The target is a transmembrane protein from Enterobacterales.

Target sequence: MDTDIIALETMIAAQETAKWTLWMMFATWTAGAATFLAVVTSLYIANRKPTPRIKATCGTTIVAPSPGVSMMGLSINVANIGVYPVVISSITWVCGGRQKLVMLFNSSASQKLPKKLEHGESAMFFVEFKDFGRWKSEILGFIENAGGTISKFRYVVTTGTGEEVTFKLSKDIIKTLKSN

Starting binder sequence: EERYRQGDIDMVVYPIRRPGQPMPINLTIMSAPGRPYTPEEIERIKREAERMAEEFLREVRELERRERERRRRRRQ

This is the structural model for those sequences.
């Protein structure tokens, strides 16, 4: 009589233990899978190749920084279209050759490098043409000395992290350079 | 007409339109926030910019003319 009651209670306890063991194994496996997936997802996001987060345009501009002062030149407007701040460290001319020409922004109308851009901010970098014919000759001299071509003439914006983004000039500026 | 701000500088961009214009030219007027130019000052700046644009375009056309003449002389 007592032996049968003890055997039944032992069987019920074993069944409950087995049931909880299965749930613990399943929960452990599910937790492990979730942890593994989170790690894989985190590594994927962390190692994903970054897309360029800057936008730049270049154009011929007359700048009037104050009344009675106007100057003609080339403007490069750089904007941070990304969500994180970016530092613009340099802007350089390239032409497909082995040399680069660093742009100098000495004009009082220009923003100065380096320049930190927050999300949605932009800056205008300006180079004055004091003599367009001289500027054109200097650019053509650079292209020739570097062993490049006018059709490959571009500008490169370099960030503080060393990322480089290449932008084309307008067709009108390229056409003017080719007319020599 | 475009308006935007870079730091503490307000910028207004006007396109300059000239007959037979070979390339686009913009005028950017810079002012301190809360210190707008008067309409008379803006018109004076626009007139000066139109003179500069005309002179620049004349220089571009002259450079193109010299190049055409140089090529013609080489072919002879």
């Amino acid at each position: 009589m007592d032996t049968d009651i003890i055997a039944l209670e032992t069987m019920i306890a074993a069944q409950e233990t087995a049931k909880w063991t299965l749930w613990m194994m399943f929960a452990t496996w599910t937790a492990g899978a979730a942890t593994f997936l989170a790690v894989v997802t985190s590594l994927y996001i962390a190692n994903r190749k970054p897309t360029p987060r800057i936008k730049a345009t270049c154009g011929t501009t007359i700048v009037a920084p104050s009344p009675g002062v106007s100057m003609m030149g080339l403007s490069i407007n750089v904007a941070n279209i990304g969500v994180y701040p970016v530092v613009i460290s340099s802007i350089t001319w390239v032409c497909g050759g082995r040399q680069k020409l660093v742009m100098l922004f000495n004009s009082s109308a220009s923003q100065k490098l380096p320049k930190k851009l927050e999300h949605g901010e932009s800056a205008m970098f300006f180079v004055e043409f004091k003599d367009f014919g001289r500027w054109k000759s200097e650019i053509l001299g650079f292209i020739e000395n570097a062993g490049g071509t006018i059709s490959k003439f571009r500008y490169v914006v370099t960030t503080g992290t060393g990322e480089e983004v290449t932008f084309k000039l307008s067709k009108d500026i390229i056409k003017t350079l080719k007319s020599n | 007409e475009e308006r935007y701000r870079q730091g503490d500088i307000d910028m207004v961009v006007y396109p300059i339109r000239r007959p037979g214009q070979p390339m686009p030219i913009n005028l950017t007027i810079m002012s301190a926030p809360g210190r707008p130019y008067t309409p008379e000052e803006i018109e004076r700046i626009k007139r000066e910019a139109e003179r500069m644009a005309e002179e620049f375009l004349r220089e571009v056309r002259e450079l193109e003319r010299r190049e055409r003449e140089r090529r013609r002389r080489r072919r002879q």

Every structure and every verdict on binding here comes from a computed prediction of the interface, not from measurement.

The first step makes the mutation A53->R in the starting binder, our template. A53 lies in the binder's helix and grazes target I62. The variant is predicted to bind more weakly and is dropped. Arginine only brushes target I62 and M72, and its charge probably suits this nonpolar patch poorly.

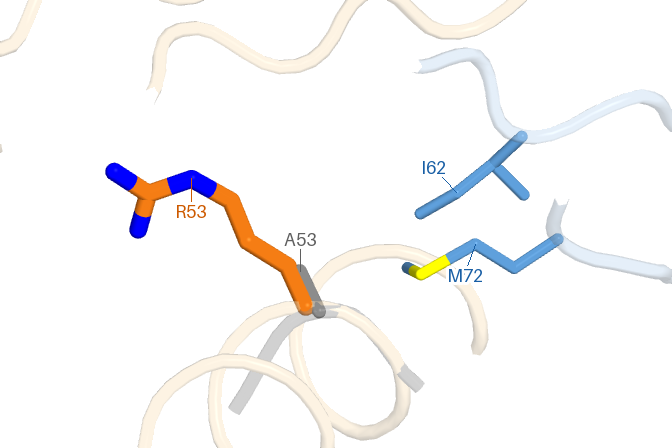
A53->R beside target I62 and M72, with the old side chain gray, the new one orange and target residues blue. Here and below, any dashes link polar atoms that lie close in one sampled model; the text goes by what most predictions agree on, which may be fewer bonds.

Next comes N26->I, in the binder's third strand, where N26 forms backbone hydrogen bonds with target T60 and I62. Predicted affinity is essentially unchanged, so the template stays. Isoleucine keeps those bonds and adds contact with target T61, to no evident benefit.

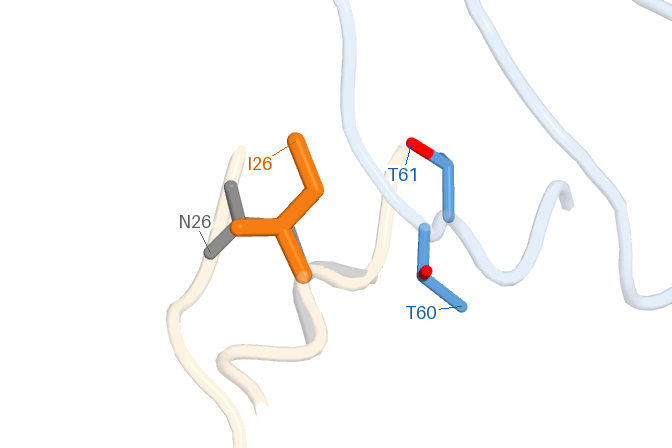
N26->I with target T60 and T61.

N26->Q lengthens the amide side chain at the same strand-pairing position. This is predicted to leave binding much as it was. The bonds to target T60 and I62 persist, as one would expect of a pairing made through the backbone.

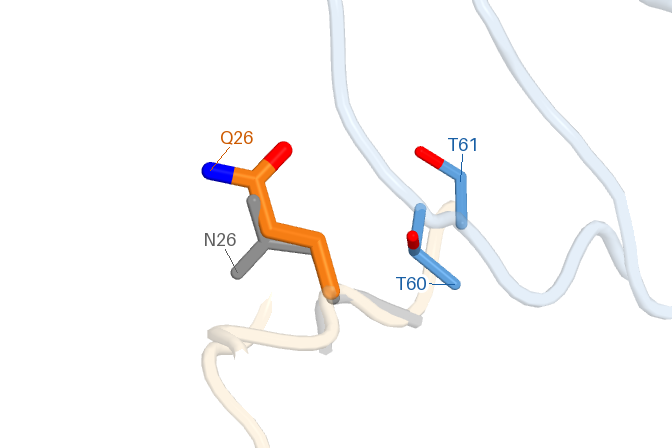
N26->Q near target T60 and T61.

A53->L returns to the helical alanine at the edge of target I62. The variant is predicted to bind about as tightly as the template, which is retained. Like arginine, leucine skims target I62 and M72, suggesting that charge or length, more than added bulk alone, was the earlier problem.

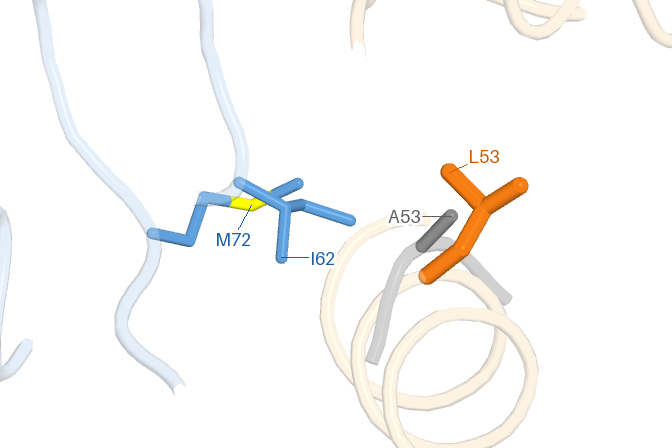
A53->L beside target I62 and M72.

The next step combines Q6->E, N26->T, L27->F and E59->D. Q6, in the first strand, lies against target S122, A123 and M124 and hydrogen-bonds to the M124 backbone. N26 pairs with the target strand, L27 rests on target I62, and helical E59 grazes target F132. Together the mutations are predicted to impair binding and are discarded. E6 adds a hydrogen bond to target A123, T26 bonds to target T61, and F27 reaches target A64. However, D59 and binder L63 both lose touch with target F132, a loss that may outweigh the gains.

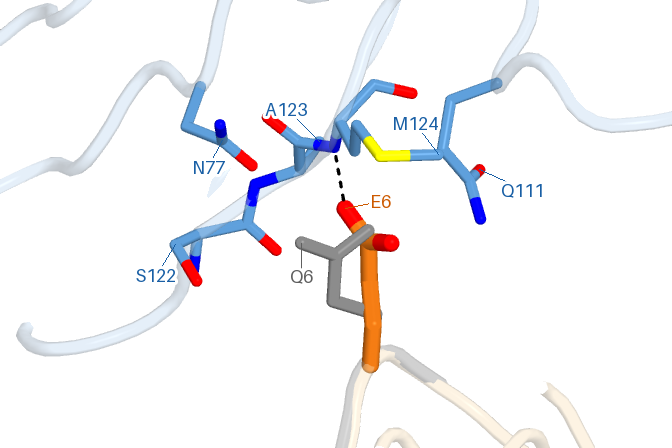
Q6->E with target N77, Q111, S122, A123 and M124.

R44->H changes a helix residue that lightly touches target P67 and G68. Predicted affinity holds level, and the template stands. Histidine makes no lasting contact, so the arginine was probably contributing little.

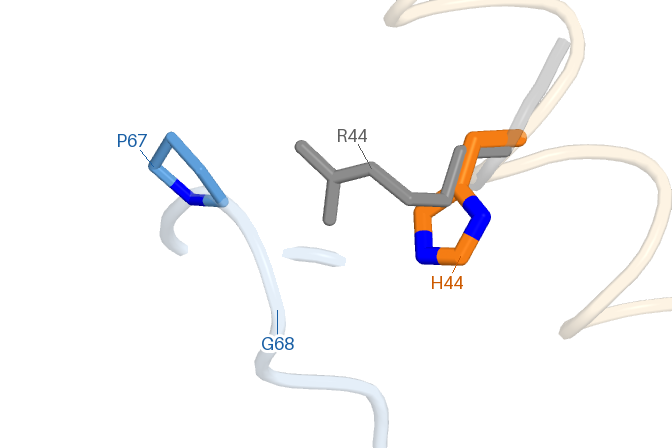
R44->H near target P67 and G68.

Y4->Q, P24->V, L27->N and M52->F come together. Y4 brushes target N77, loop residue P24 meets target D172, L27 covers target I62, and helical M52 nestles among target I62, S70, M71 and M72. The variant is predicted to bind far more weakly and is set aside. It cannot be placed reliably on the target, so its contacts are unknown. A polar residue at 27 or a rigid ring at 52 could disturb the packing around target I62, but neither is tested alone.

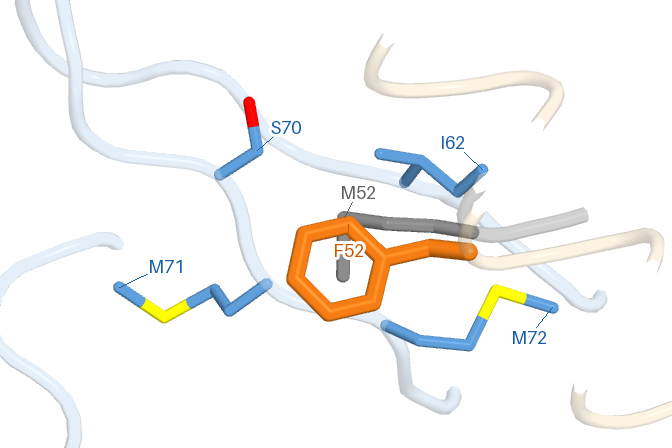
M52->F overlaid on the template's pose, with target I62, S70, M71 and M72.

The following step makes I29->M, M30->V, E59->Q and R71->L. M30 lies against target V63 and P65 and pairs with the backbone of target A64. The others make glancing contacts: I29 with target A64, E59 with target F132, and R71 with target K178 and N180. Predicted affinity is lower, so none is kept. V30 preserves the backbone pairing but loses the side-chain packing, while the other contacts stay marginal. Methionine's reach may matter here, though the blame cannot be separated.

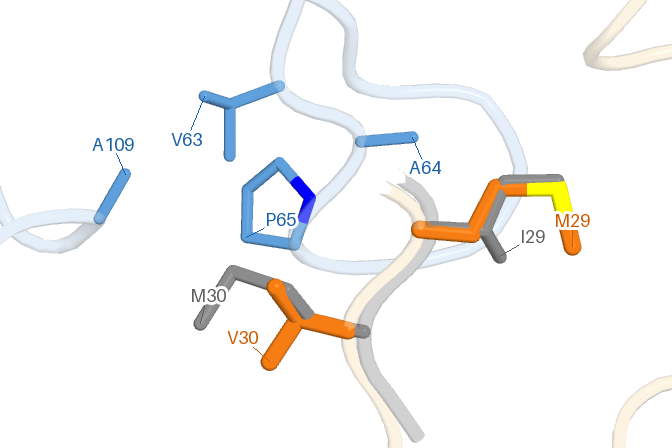
M30->V and I29->M with target V63, A64, P65 and A109.

Now Q6->R and N26->Y are joined by L63->Q and E64->T in the helix. Q6 contacts target S122 through M124, N26 pairs with the target strand, L63 leans on target F132, and E64 grazes target S179. The set is predicted to impair binding and is dropped. R6 leaves target M124 for Q111 and the S122 backbone, and Q63 trades target F132 for G133. Y26 keeps the pairing, and T64 remains peripheral. Either lost contact could contribute.

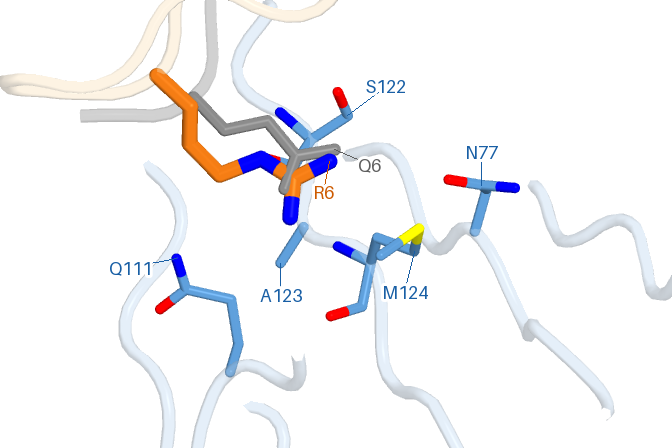
Q6->R with target N77, Q111, S122, A123 and M124.

N26->H puts a small ring at the position paired with target T60 and I62. Predicted binding scarcely shifts, and the template stays. The backbone bonds survive again, so the side chain here seems to matter little.

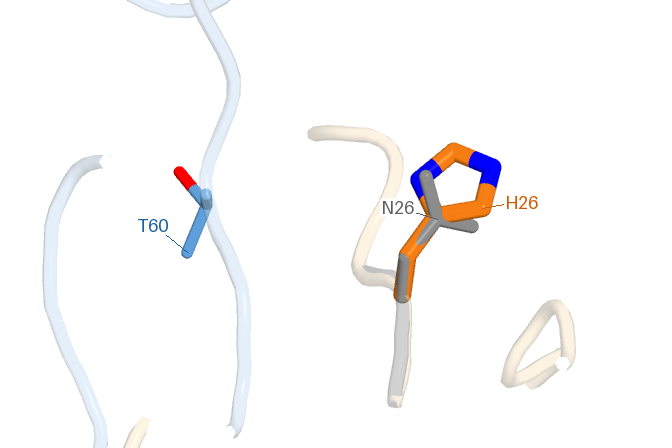
N26->H near target T60.

F56->Y adds a hydroxyl to a helix residue seated among target T60, M72, F129 and F132. The result, a design predicted to bind more weakly, is not kept. Tyrosine loses target F129 while holding the rest, and its hydroxyl is probably unwelcome in this largely hydrophobic pocket.

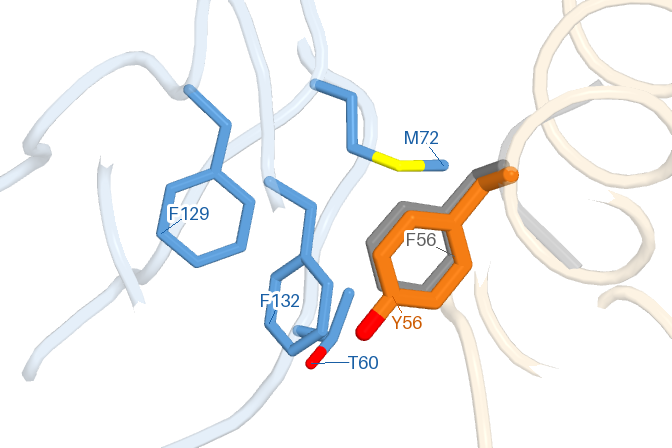
F56->Y among target T60, M72, F129 and F132.

The next step brings P24->M, I25->T, Y37->H and E59->R. In the binder's loops, P24 meets target D172, I25 lies against target I62 and M72, and Y37 rests on target P67. E59 skims target F132. Predicted affinity is much lower, and the template is retained. No dependable bound arrangement emerges. Making position 25 more polar is one plausible cause, but the other mutations may share responsibility.

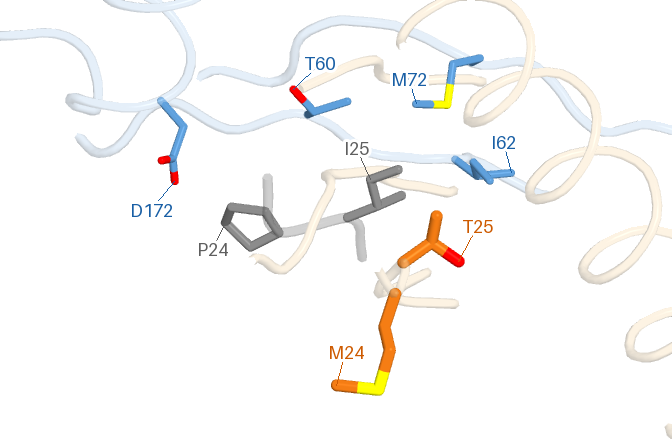
I25->T and P24->M overlaid on the template's pose, with target T60, I62, M72 and D172.

N26->F is tried with the helix mutations E41->N, I45->F and L63->D. N26 pairs with the target strand, E41 and I45 brush target P67 and A64 respectively, and L63 contacts target F132. This variant is predicted to bind more weakly and is discarded. F26 keeps the pairing, N41 loses contact, and F45 spreads over target A64, S66 and P67. D63 gives up target F132 for a salt bridge with target K136, which may be poor compensation for hydrophobic packing.

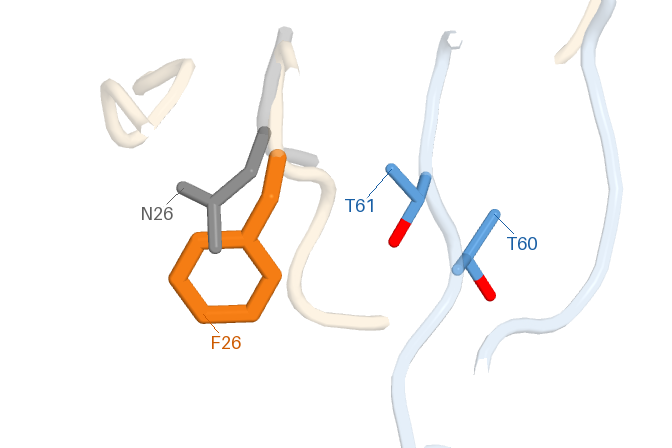
N26->F near target T60 and T61.

E64->L replaces the helical glutamate that grazes target S179. The mutation is predicted to improve binding, and this design becomes the template. Leucine settles against target K175, probably along the nonpolar stem of the lysine. Binder V60 also shifts from target F132 to T176, so a small repositioning of the helix may contribute.

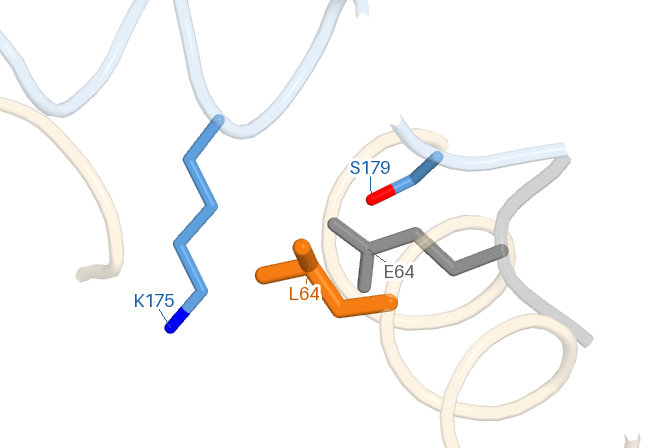
E64->L with target K175 and S179.

I25->N alters the loop residue that, in the new template, contacts target T60, I62 and M72. It is predicted to impair binding severely and is dropped. Asparagine hydrogen-bonds to target T60 but abandons I62 and M72, while binder F56 loses target T60 and F129. The new bonds apparently cannot replace the hydrophobic packing.

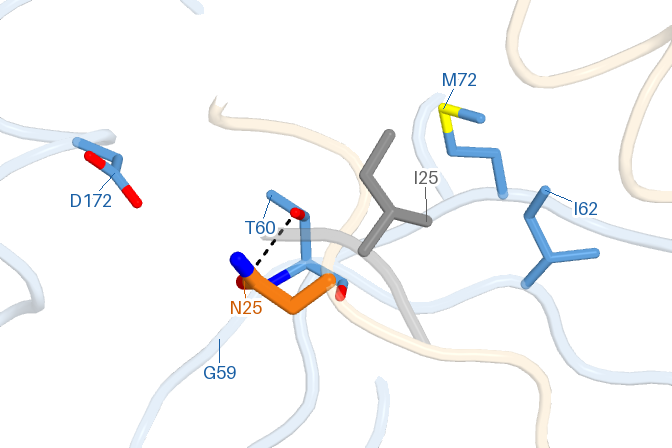
I25->N with target G59, T60, I62, M72 and D172.

V60->S changes the helix residue now resting on target T176. Predicted affinity falls sharply, so valine stays. Serine makes no persistent target contact, and it is probably too small and polar to fill the space between binder and target.

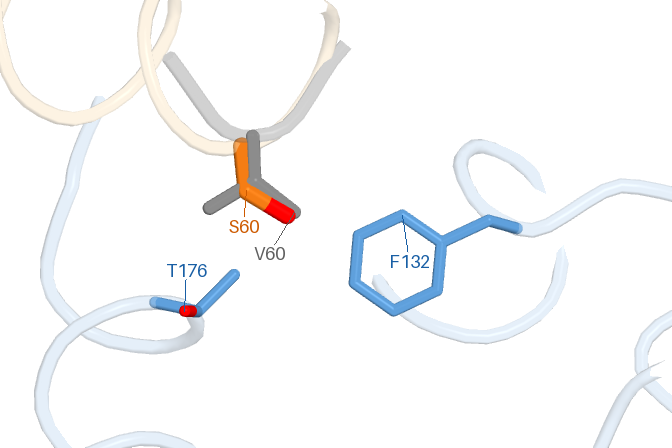
V60->S with target F132 and T176.

D10->E, I25->V, T28->V and E59->Y are introduced together. D10, in the second strand, has no steady target contact, and I25 touches target T60, I62 and M72. T28 pairs with the backbone of target I62 and A64, and E59 grazes target F132. The variant is predicted to bind more tightly and becomes the template. V28 keeps the pairing and adds packing against target T61, while Y59 lies against target F132. V25 still covers target I62 and M72, and E10 stays clear of the target. The added nonpolar contact is a likely explanation, though no single mutation can be credited.

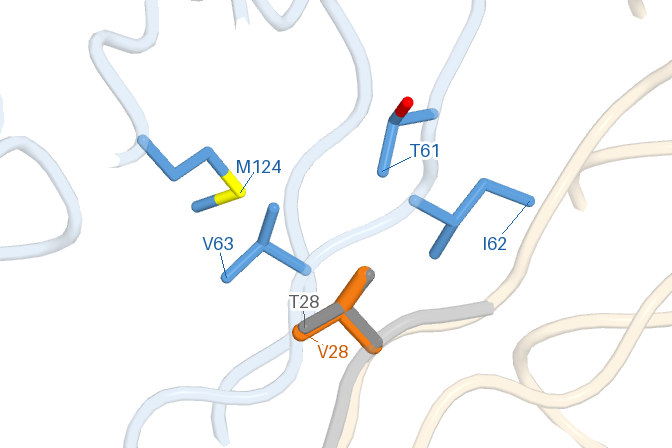
T28->V with target T61, I62, V63 and M124.

I42->V trims a helix residue with no lasting target contact. Predicted affinity is about the same, so the template is kept. Valine also stays clear of the target, which probably explains the lack of effect.

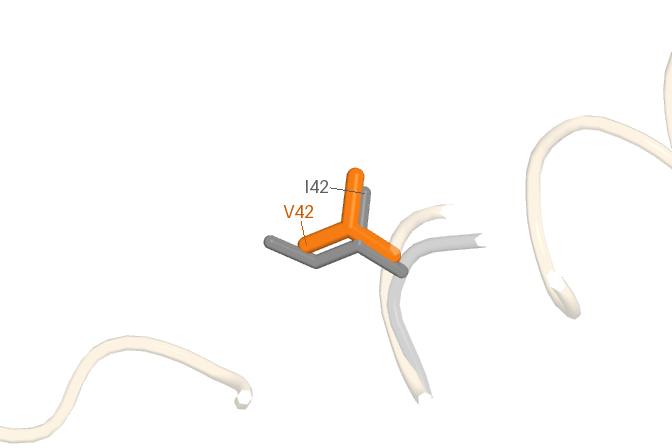
I42->V, with no target residue close enough to be drawn.

The best design carries D10->E, I25->V, T28->V, E59->Y and E64->L, and is predicted to bind far more tightly than the starting binder.

Final binder sequence: EERYRQGDIEMVVYPIRRPGQPMPVNLVIMSAPGRPYTPEEIERIKREAERMAEEFLRYVRELLRRERERRRRRRQ

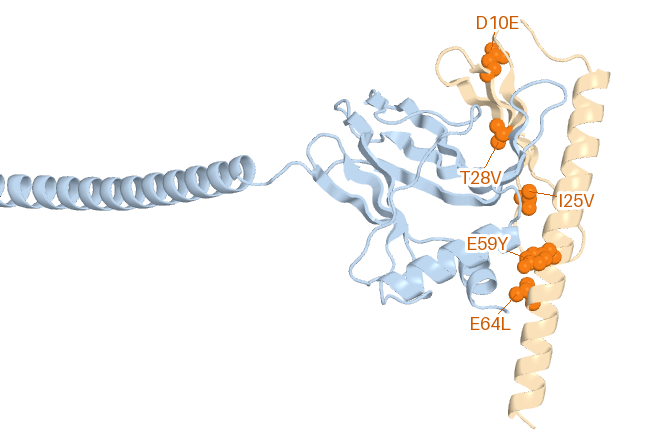
The final complex, with the target pale blue, the binder pale orange and side chains that differ from the start as orange spheres.

The predictions favor a binder that pairs its strand with target T60, I62 and A64, through binder positions 26 and 28, and surrounds that pairing with nonpolar side chains. Position 26 accepts varied residues. Target I62 and M72 call for an aliphatic residue at binder 25 and phenylalanine at 56, alongside the retained L27 and M52. On the binder's helix, valine at 60 and leucine at 64 are favored, the latter facing target K175. With less certainty, because they were changed only in groups, the predictions support binder V28 against target T61, Y59 against F132, M30 against V63 and P65, and Q6 against M124.

They argue against small polar residues at binder 25 or 60, arginine at 53 and tyrosine at 56, and more generally against trading hydrophobic packing for a hydrogen bond or salt bridge.